Engineer: The target is a DUF302 domain-containing protein from Bacteroidota, possibly just one domain of it: MFIENTSKYDFTETAQRLNDAVLAGGWTLLAIHDLKDTLHKKGFEVLPVRVFEVCKGSLSVKMLERDKERLFSSLMPCRVSVYETSQGVTKISRLNAAIMAKEYGGIVEEVMGAAFEQMEMILEPLIIKQ

The starting binder is a nanobody, numbered sequentially along its chain: QVQLQESGGGLVQAGGSLRLSCAGSGRGFKLVFAAWFRQAPGKEREFVSSINWDDGSTVYRDSVKGRFTIARDNAANAVYLQMNSLKPEDTAVYYCAAEDEATGRIYWGQGTQVTVSS

Here is the predicted structure of the unmutated complex.
Amino acid sequence: MFIENTSKYDFTETAQRLNDAVLAGGWTLLAIHDLKDTLHKKGFEVLPVRVFEVCKGSLSVKMLERDKERLFSSLMPCRVSVYETSQGVTKISRLNAAIMAKEYGGIVEEVMGAAFEQMEMILEPLIIKQ
Amino acid sequence: QVQLQESGGGLVQAGGSLRLSCAGSGRGFKLVFAAWFRQAPGKEREFVSSINWDDGSTVYRDSVKGRFTIARDNAANAVYLQMNSLKPEDTAVYYCAAEDEATGRIYWGQGTQVTVSS
């Protein structure tokens, strides 16, 4: 379900390179959630974590054109998390939504599969492959 | 039957130029995004350049910026990579990756060898 990889880079550089890679892949960066900052303002402390919300407009439109498929809008946009562990290692995690989409089939399977494939291509240069 | 066909690779001396081509074929296959990647022996594949049909925006790897130019040809359903001021470090197999408009799927070419001698 979830996929996690170690980044080649530290937290700050990983976040920068992810931003650049999203644009290089033809995707849009919709939002960045700095959860450490948000929680700090509420009196909590956590290690660095940022969640990137990204989308590909042409794929999003295909999911939203018909009533039946719009229920999947709760999984949109795609989210990629960058976080630092207690060991000082930076990780990148994301959901493999294509698994869920296979059970539904049709245009949902096709579009969410394509989105997942493209996101993995975008992330490839950032991650250490085992 | 969707296929991507790369061409234009070869052997060139440092400082020279090559133009790579990537053409899409197959019923209904129309490019809306394309990218060039390269892989040198013993190294990981790396991003070189991309172009988006929506707004014509282009992105380049820093090490090729100013030397390489990506361009599209909608009539030919193709993308090109003009490589000028080539360096031995540019030696690699160059791969085209492109998105099909209808499905959003990414297809990959077989690769074309570029060798830059000093």
């Amino acid at each position: 379900m979830f996929i996690e990889n170690t980044s080649k880079y530290d937290f700050t550089e990983t976040a920068q390179r992810l931003n650049d890679a999203v644009l290089a892949g033809g995707w849009t960066l919709l939002a960045i959630h700095d959860l450490k900052d948000t929680l700090h303002k509420k009196g909590f402390e956590v290690l660095p974590v940022r969640v990137f919300e990204v989308c590909k407009g042409s794929l999003s439109v295909k999911m939203l054109e018909r009533d039946k498929e719009r229920l999947f809008s709760s999984l949109m946009p795609c989210r990629v998390s960058v976080y630092e562990t207690s060991q000082g290692v930076t990780k990148i995690s994301r959901l493999n939504a294509a698994i869920m989409a296979k059970e539904y089939g049709g245009i949902v399977e096709e579009v969410m599969g394509a989105a997942f494939e493209q996101m993995e291509m975008i992330l490839e240069p950032l991650i250490i492959k085992q | 039957q969707v296929q991507l066909q790369e061409s234009g690779g070869g052997l060139v001396q440092a400082g020279g130029s090559l133009r790579l081509s990537c053409a899409g074929s197959g019923r209904g296959f129309k490019l809306v995004f394309a990218a060039w990647f390269r892989q040198a022996p013993g190294k990981e594949r790396e991003f070189v350049s991309s172009i988006n049909w929506d707004d014509g925006s282009t992105v380049y790897r820093d090490s090729v910026k100013g030397r390489f130019t990506i361009a599209r040809d909608n009539a030919a359903n193709a993308v090109y990579l003009q490589m000028n001021s080539l360096k031995p470090e540019d030696t690699a197999v160059y791969y085209c990756a492109a998105e099909d408009e209808a499905t959003g799927r990414i297809y990959w070419g077989q690769g074309t060898q570029v060798t830059v001698s000093s």

Where does it sit?

Analyst: On a largely helical surface. The binder's Phe33, Phe47 and Val59 gather around target Ala24, while its framework Phe37 and Trp108 cover target Met121. The binder's CDR3 loop makes backbone hydrogen bonds to target Lys62, Glu117 and Gln118. Salt bridges join binder Glu44, Arg45 and Glu99 to target Lys8, Glu124 and Lys56, respectively. All structures and outcomes here come from computation, not measurement. Each trial edits the best design so far, called the reference, and is compared with it.

Engineer: What happens with Phe33 to Asp in the binder's CDR1, plus Glu101 to Arg in CDR3?

Analyst: The pair is strongly disfavored by the calculation. Phe33 lies against target Ala24, Gly25 and Gly26, and the backbone of Glu101 bonds to target Lys62, but the variant cannot be placed reliably. Asp may be costly to bury on that uncharged patch, and Arg may be repelled by the lysine. Their effects cannot be separated.

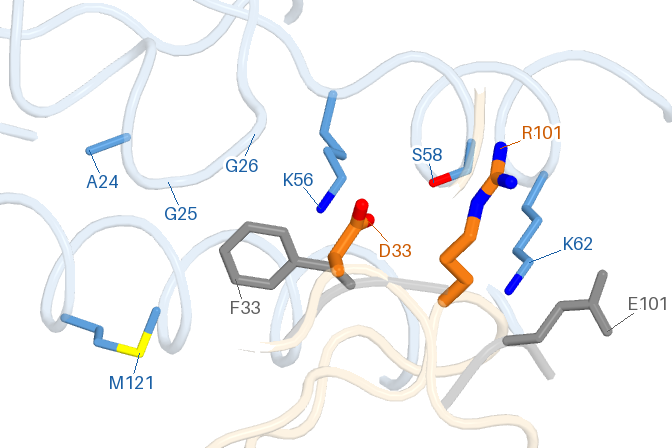
Phe33 to Asp and Glu101 to Arg are laid onto the earlier pose, with old side chains gray, new ones orange and target residues, including Ala24 and Lys62, blue. Each close-up shows one of several predicted models, with close polar atoms joined by dashes; the text goes by what most predictions agree on, which may be fewer bonds.

Engineer: How about Ala102 to Ser with Gly104 to Asp, both in CDR3?

Analyst: Predicted affinity decreases sharply. In the reference, these positions hydrogen-bond through the backbone to target Lys62 and Gln118, respectively; the variant has no dependable pose. Glycine allows close approaches and unusual backbone angles, so Asp might distort the loop, though Ser could also contribute.

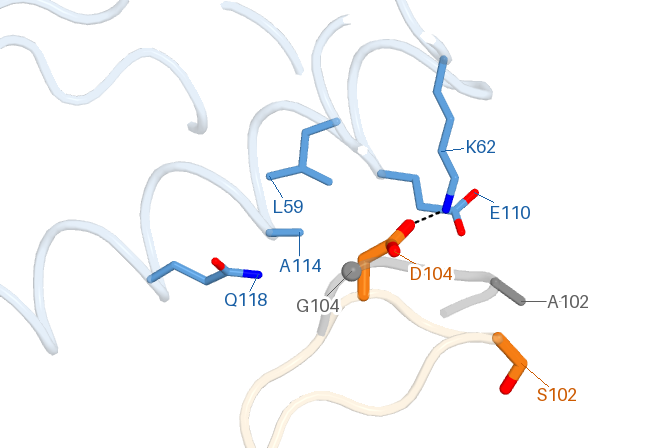
Ala102 to Ser and Gly104 to Asp appear with target Lys62, Ala114 and Gln118.

Engineer: And Ser57 to Arg in CDR2?

Analyst: It is predicted to bind better and becomes the reference. Ser57 has no stable partner, whereas Arg reaches target Leu23 and Ala24, plausibly because its long hydrocarbon stem suits these nonpolar residues. The pose also shifts. Binder Phe33 trades target Gly26 for Met121, and binder Phe37 and Phe47 settle against target Glu124, while the salt bridges from binder Glu44 and Arg45 disappear. The added packing may outweigh those losses.

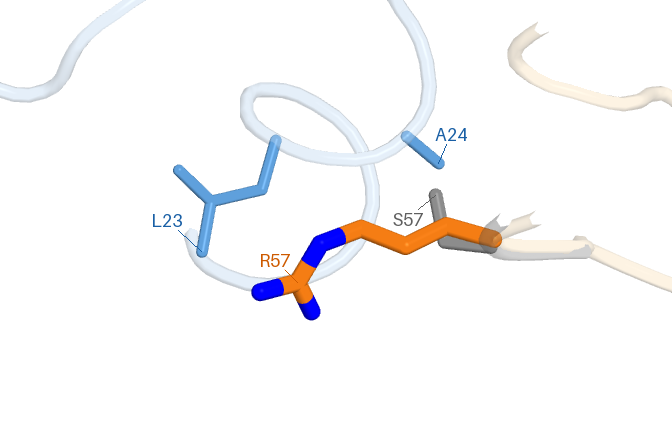
Ser57 to Arg is shown beside target Leu23 and Ala24, with the old binder laid onto the new pose.

Engineer: What about Phe29 to Ser in CDR1 and Thr103 to Ser in CDR3?

Analyst: Predicted affinity is essentially unchanged, so the reference stays. Neither residue at binder position 29 holds a contact. Thr103 only grazes target Leu59, Lys62 and Ala114, and Ser still brushes Leu59 and Lys62, suggesting that threonine's extra methyl group adds little.

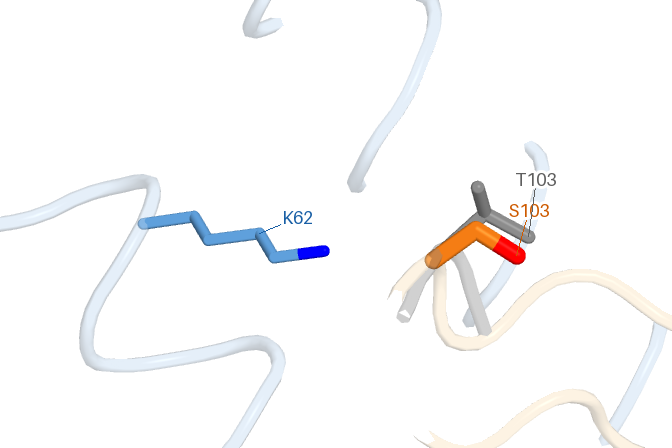
Thr103 to Ser is shown near target Lys62.

Engineer: What does Ala35 to Gly in CDR1 do?

Analyst: The variant is predicted to bind worse and is not kept. Removing the methyl group ends a light contact with target Met121. Elsewhere, binder Arg105 leaves target Ala114, while binder Phe47 gains a backbone hydrogen bond to target Glu124. Packing may loosen in this particular sequence, but the contacts give no firm explanation.

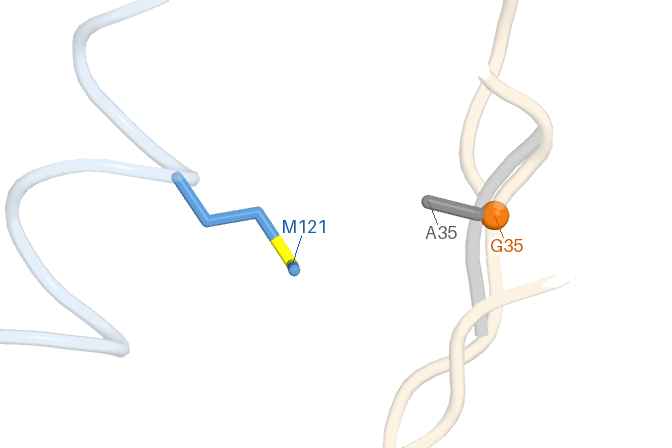
Ala35 to Gly appears beside target Met121.

Engineer: And Lys30 to Arg, also in CDR1?

Analyst: The calculation has no real preference, and Lys stays. Both side chains are positive and neither steadily engages the target, so the interface probably sees little difference.

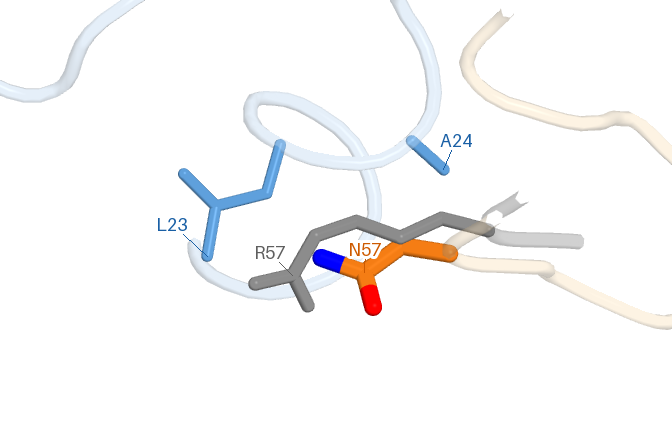
Lys30 to Arg is shown with no target residue close enough to draw.

Engineer: How does Ile106 to Leu in CDR3 fare?

Analyst: It is predicted to bind much worse. Ile106 nestles against target Glu117, Gln118 and Met121 and makes a backbone hydrogen bond to Glu117. With Leu, no trustworthy pose emerges. The two are equal in size and similarly hydrophobic, so shape is the likely issue: isoleucine branches nearer the backbone, which may both fit this helix and steady the loop.

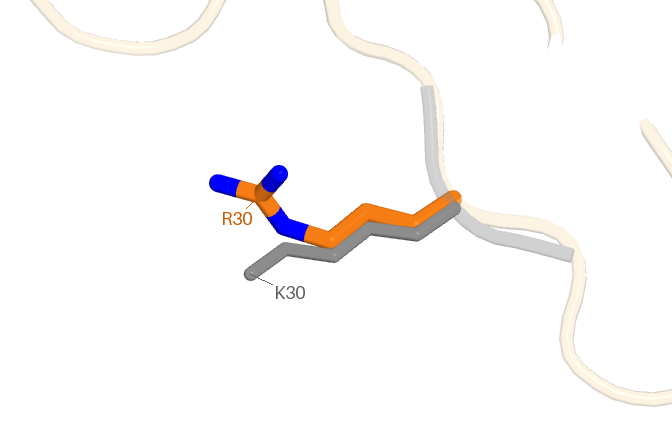
Ile106 to Leu is drawn with target Glu117, Gln118 and Met121.

Engineer: What about Thr103 to Arg?

Analyst: The calculation strongly disfavors it. Threonine sits lightly by target Leu59, Lys62 and Ala114, while Arg leaves the binder's placement uncertain. Since Ser is tolerated, the trouble may be added bulk, or a positive charge near target Lys62.

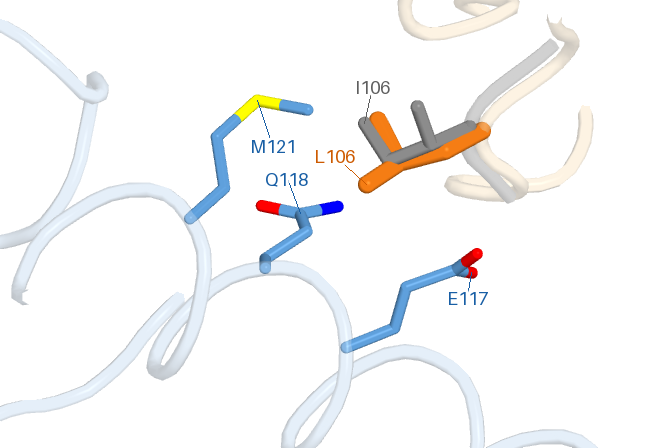
Thr103 to Arg appears with target Lys62 and Glu110.

Engineer: Suppose Asn52 to Phe in CDR2 comes with Gly104 to Phe in CDR3?

Analyst: There is a large decrease in predicted affinity. Asn52 rests on target Ala24 and hydrogen-bonds to the target backbone at Leu23 and Ala24, which a phenyl ring cannot do. A ring replacing Gly104 might also crowd its backbone bond to target Gln118. The variant has no reliable pose, and either edit could be responsible.

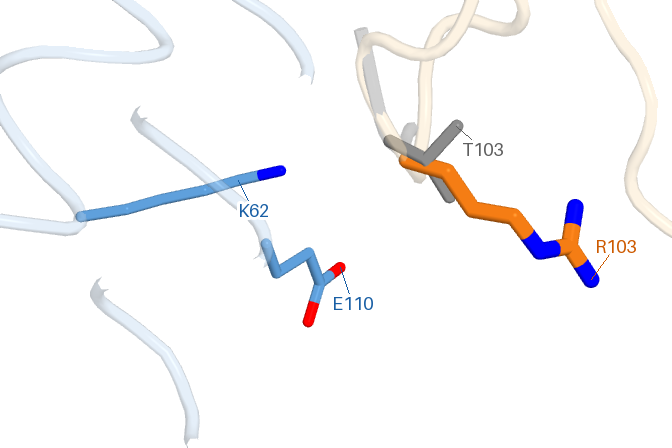

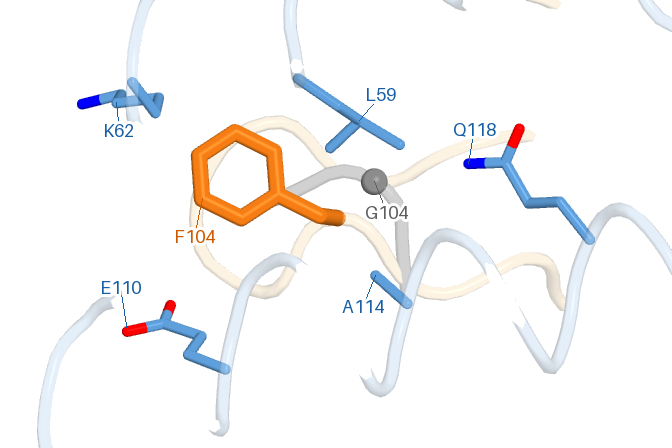

Gly104 to Phe is shown among target Leu59, Lys62, Ala114 and Gln118.

Engineer: And Gly104 to Leu alone?

Analyst: This is predicted to bind far worse. No convincing arrangement replaces the one in which Gly104 bonds to target Gln118. This trial isolates the position, and together with the Asp and Phe variants it suggests that the loop needs glycine's small size or backbone freedom.

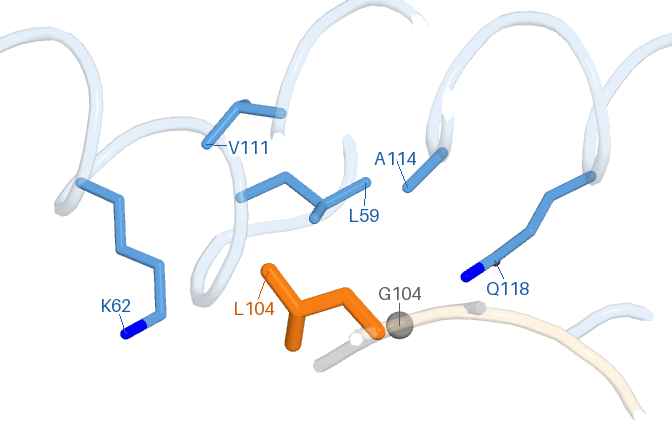
Gly104 to Leu is drawn with target Leu59, Val111, Ala114 and Gln118.

Engineer: What comes of Trp53 to Met in CDR2?

Analyst: Predicted affinity increases greatly, and Met53 joins Arg57 in the reference. The contacts do not explain it. Neither Trp nor Met steadily touches the target, and binder Asn52 even loses its hydrogen bond to the backbone of target Ala24. An indirect effect on the shape of CDR2 is possible.

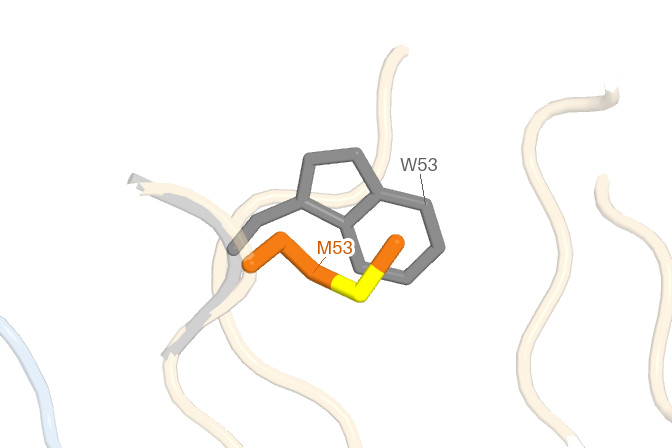
Trp53 to Met is shown with no target residue near enough to include.

Engineer: How about Arg57 to Tyr?

Analyst: That edit is heavily disfavored by the calculation. Tyr retains the contacts with target Leu23 and Ala24 and adds packing and a hydrogen bond to target Asp20, while binder Val59 loses target Pro125. A rigid ring may seat the loop less well than flexible Arg does. Extra contacts at one position need not improve the whole interface.

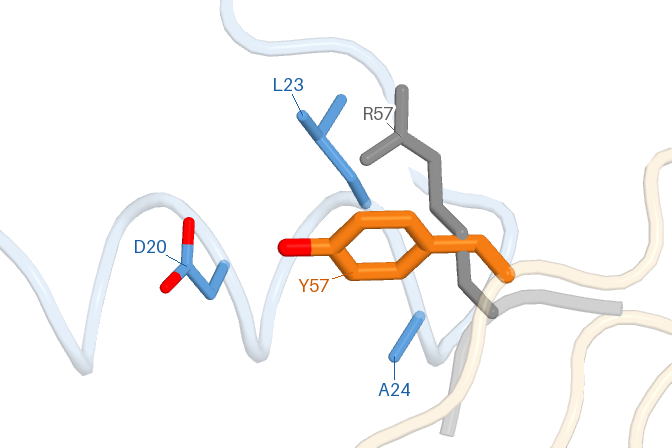
Arg57 to Tyr appears beside target Asp20, Leu23 and Ala24.

Engineer: And Thr103 to Ile with Arg105 to Leu, in CDR3?

Analyst: Together they are predicted to bind much worse. Ile103 remains peripheral, skimming target Leu59, Lys62 and now Glu110 instead of Ala114. Arg105 lightly meets target Ala114 and Glu117, whereas Leu rests on Ala114 alone. Binder Lys65 also comes near target Arg17, a like charge. Losing a positive group near target Glu117 could matter, but neither edit is isolated.

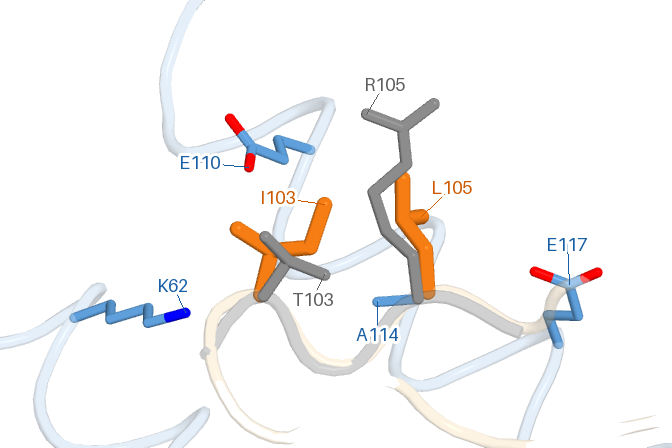
Thr103 to Ile and Arg105 to Leu are shown with target Lys62, Glu110, Ala114 and Glu117.

Engineer: What about Asn52 to Asp combined with Ile106 to Leu?

Analyst: Predicted affinity decreases steeply. Asp52 gives up asparagine's bond to the backbone of target Leu23 and its contact with Ala24, perhaps because a carboxylate cannot donate a hydrogen bond. Leu106 keeps target Gln118 and Met121 but loses Glu117, backbone bond included.

The pose shifts too. Binder Phe33 moves from target Ala24 and Met121 to Gly26, binder Phe37 leaves target Glu124, and binder Glu44 and Phe47 regain target Lys8 and Ala24. Leu106 is already strongly disfavored alone, so the cost of Asp52 is unclear.

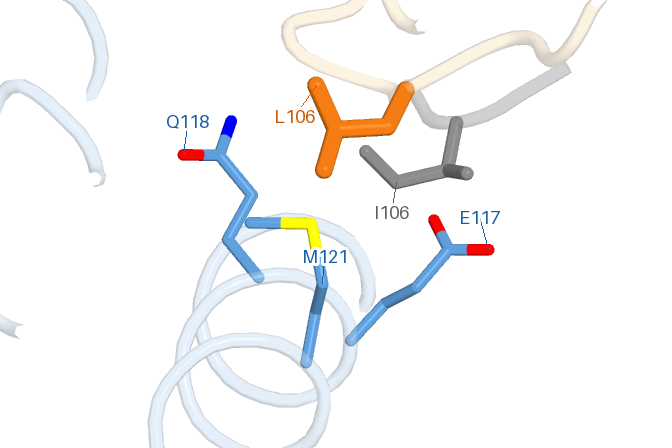
Ile106 to Leu appears alongside target Glu117, Gln118 and Met121.

Engineer: What happens with Leu31 to Ile plus Ala35 to Gly, in CDR1?

Analyst: The pair is favored by the calculation, and both edits enter the reference. Binder position 31 still has no lasting target contact, and position 35 still just brushes target Met121. Elsewhere, binder Phe33 gains target Ile122, and binder Asn52 switches its hydrogen bond from the backbone of target Leu23 to that of Ala24. Binder Trp108 loses target Met121, and binder Lys65 approaches target Arg17.

Better seating of Phe33 may be the benefit. Gly35 alone is disfavored in the earlier design, so its effect may depend on Ile31 or Met53, or Ile31 may simply outweigh it.

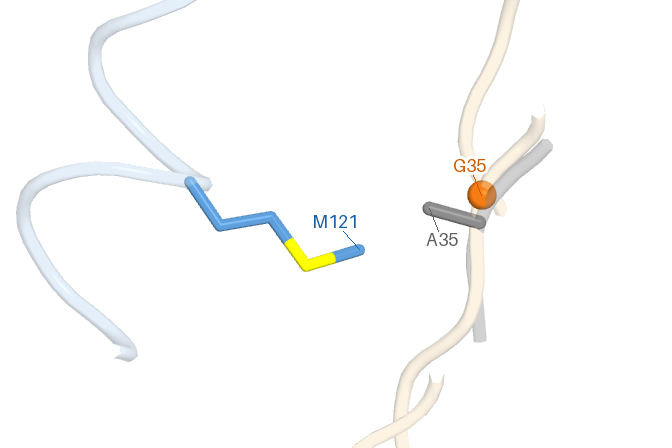
Ala35 to Gly is drawn next to target Met121.

Engineer: And Phe33 to Met in CDR1 with Asn52 to Ile in CDR2?

Analyst: That variant is predicted to bind far worse, and its position on the target is unresolved. Phe33 spans target Ala24, Gly25, Met121 and Ile122, while Asn52 bonds to the backbone of target Ala24. Met lacks the flat ring and Ile lacks the amide, so either loss could explain the result.

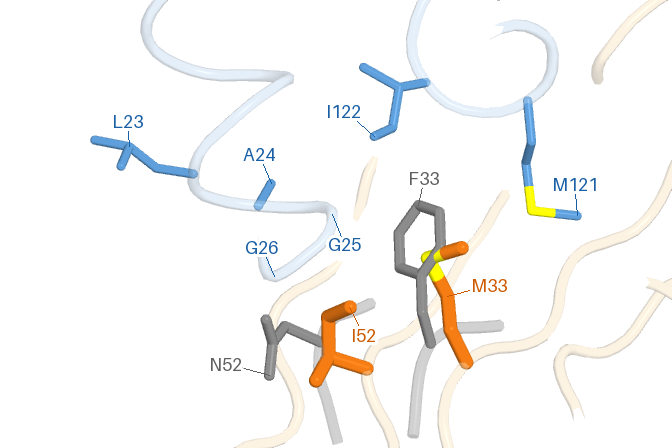
Phe33 to Met and Asn52 to Ile appear with target Leu23, Ala24, Gly25, Met121 and Ile122.

Engineer: Which design comes out best overall?

Analyst: The one carrying Leu31 to Ile, Ala35 to Gly, Trp53 to Met and Ser57 to Arg. It is predicted to bind far better than the start, with a confidently modelled interface.

Its sequence is: QVQLQESGGGLVQAGGSLRLSCAGSGRGFKIVFAGWFRQAPGKEREFVSSINMDDGRTVYRDSVKGRFTIARDNAANAVYLQMNSLKPEDTAVYYCAAEDEATGRIYWGQGTQVTVSS

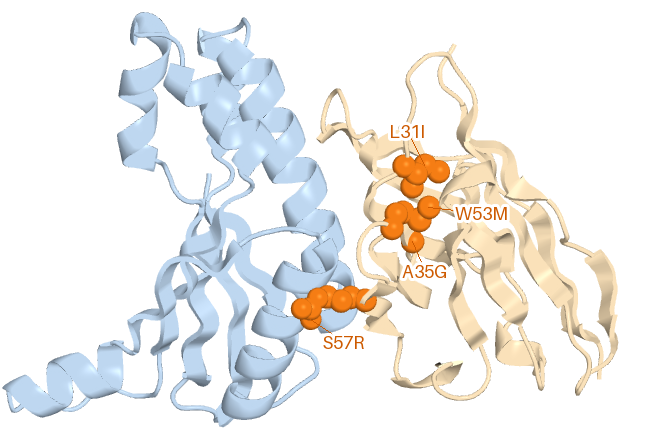
The whole final complex shows the target in pale blue, the binder in pale orange and the side chains that differ from the start as orange spheres.

Engineer: So what does this target want from a binder?

Analyst: The predictions favor nonpolar cover over target Ala24 and the helix around Met121, supplied by binder Phe33, Phe37, Phe47, Val59, Ala97 and Ile106. Beside target Leu23 and Ala24, they prefer long, flexible Arg at binder position 57 over Ser or Tyr, and the best design retains the hydrogen-bonding amide of Asn52.

In CDR3, they favor keeping the backbone bonds from Ala102, Gly104 and Ile106 to target Lys62, Gln118 and Glu117, with a small Thr or Ser at 103. Binder Asp62, Glu99 and Arg105 complement the charges of target Arg17, Lys56 and Glu117, though no trial isolates them, or Phe33 or Asn52. Met53 and the Ile31 and Gly35 pair are also favored despite little direct contact.

The clearest things to avoid in the binder, by these predictions, are bulk at 104, Leu at 106, Arg at 103 and Tyr at 57.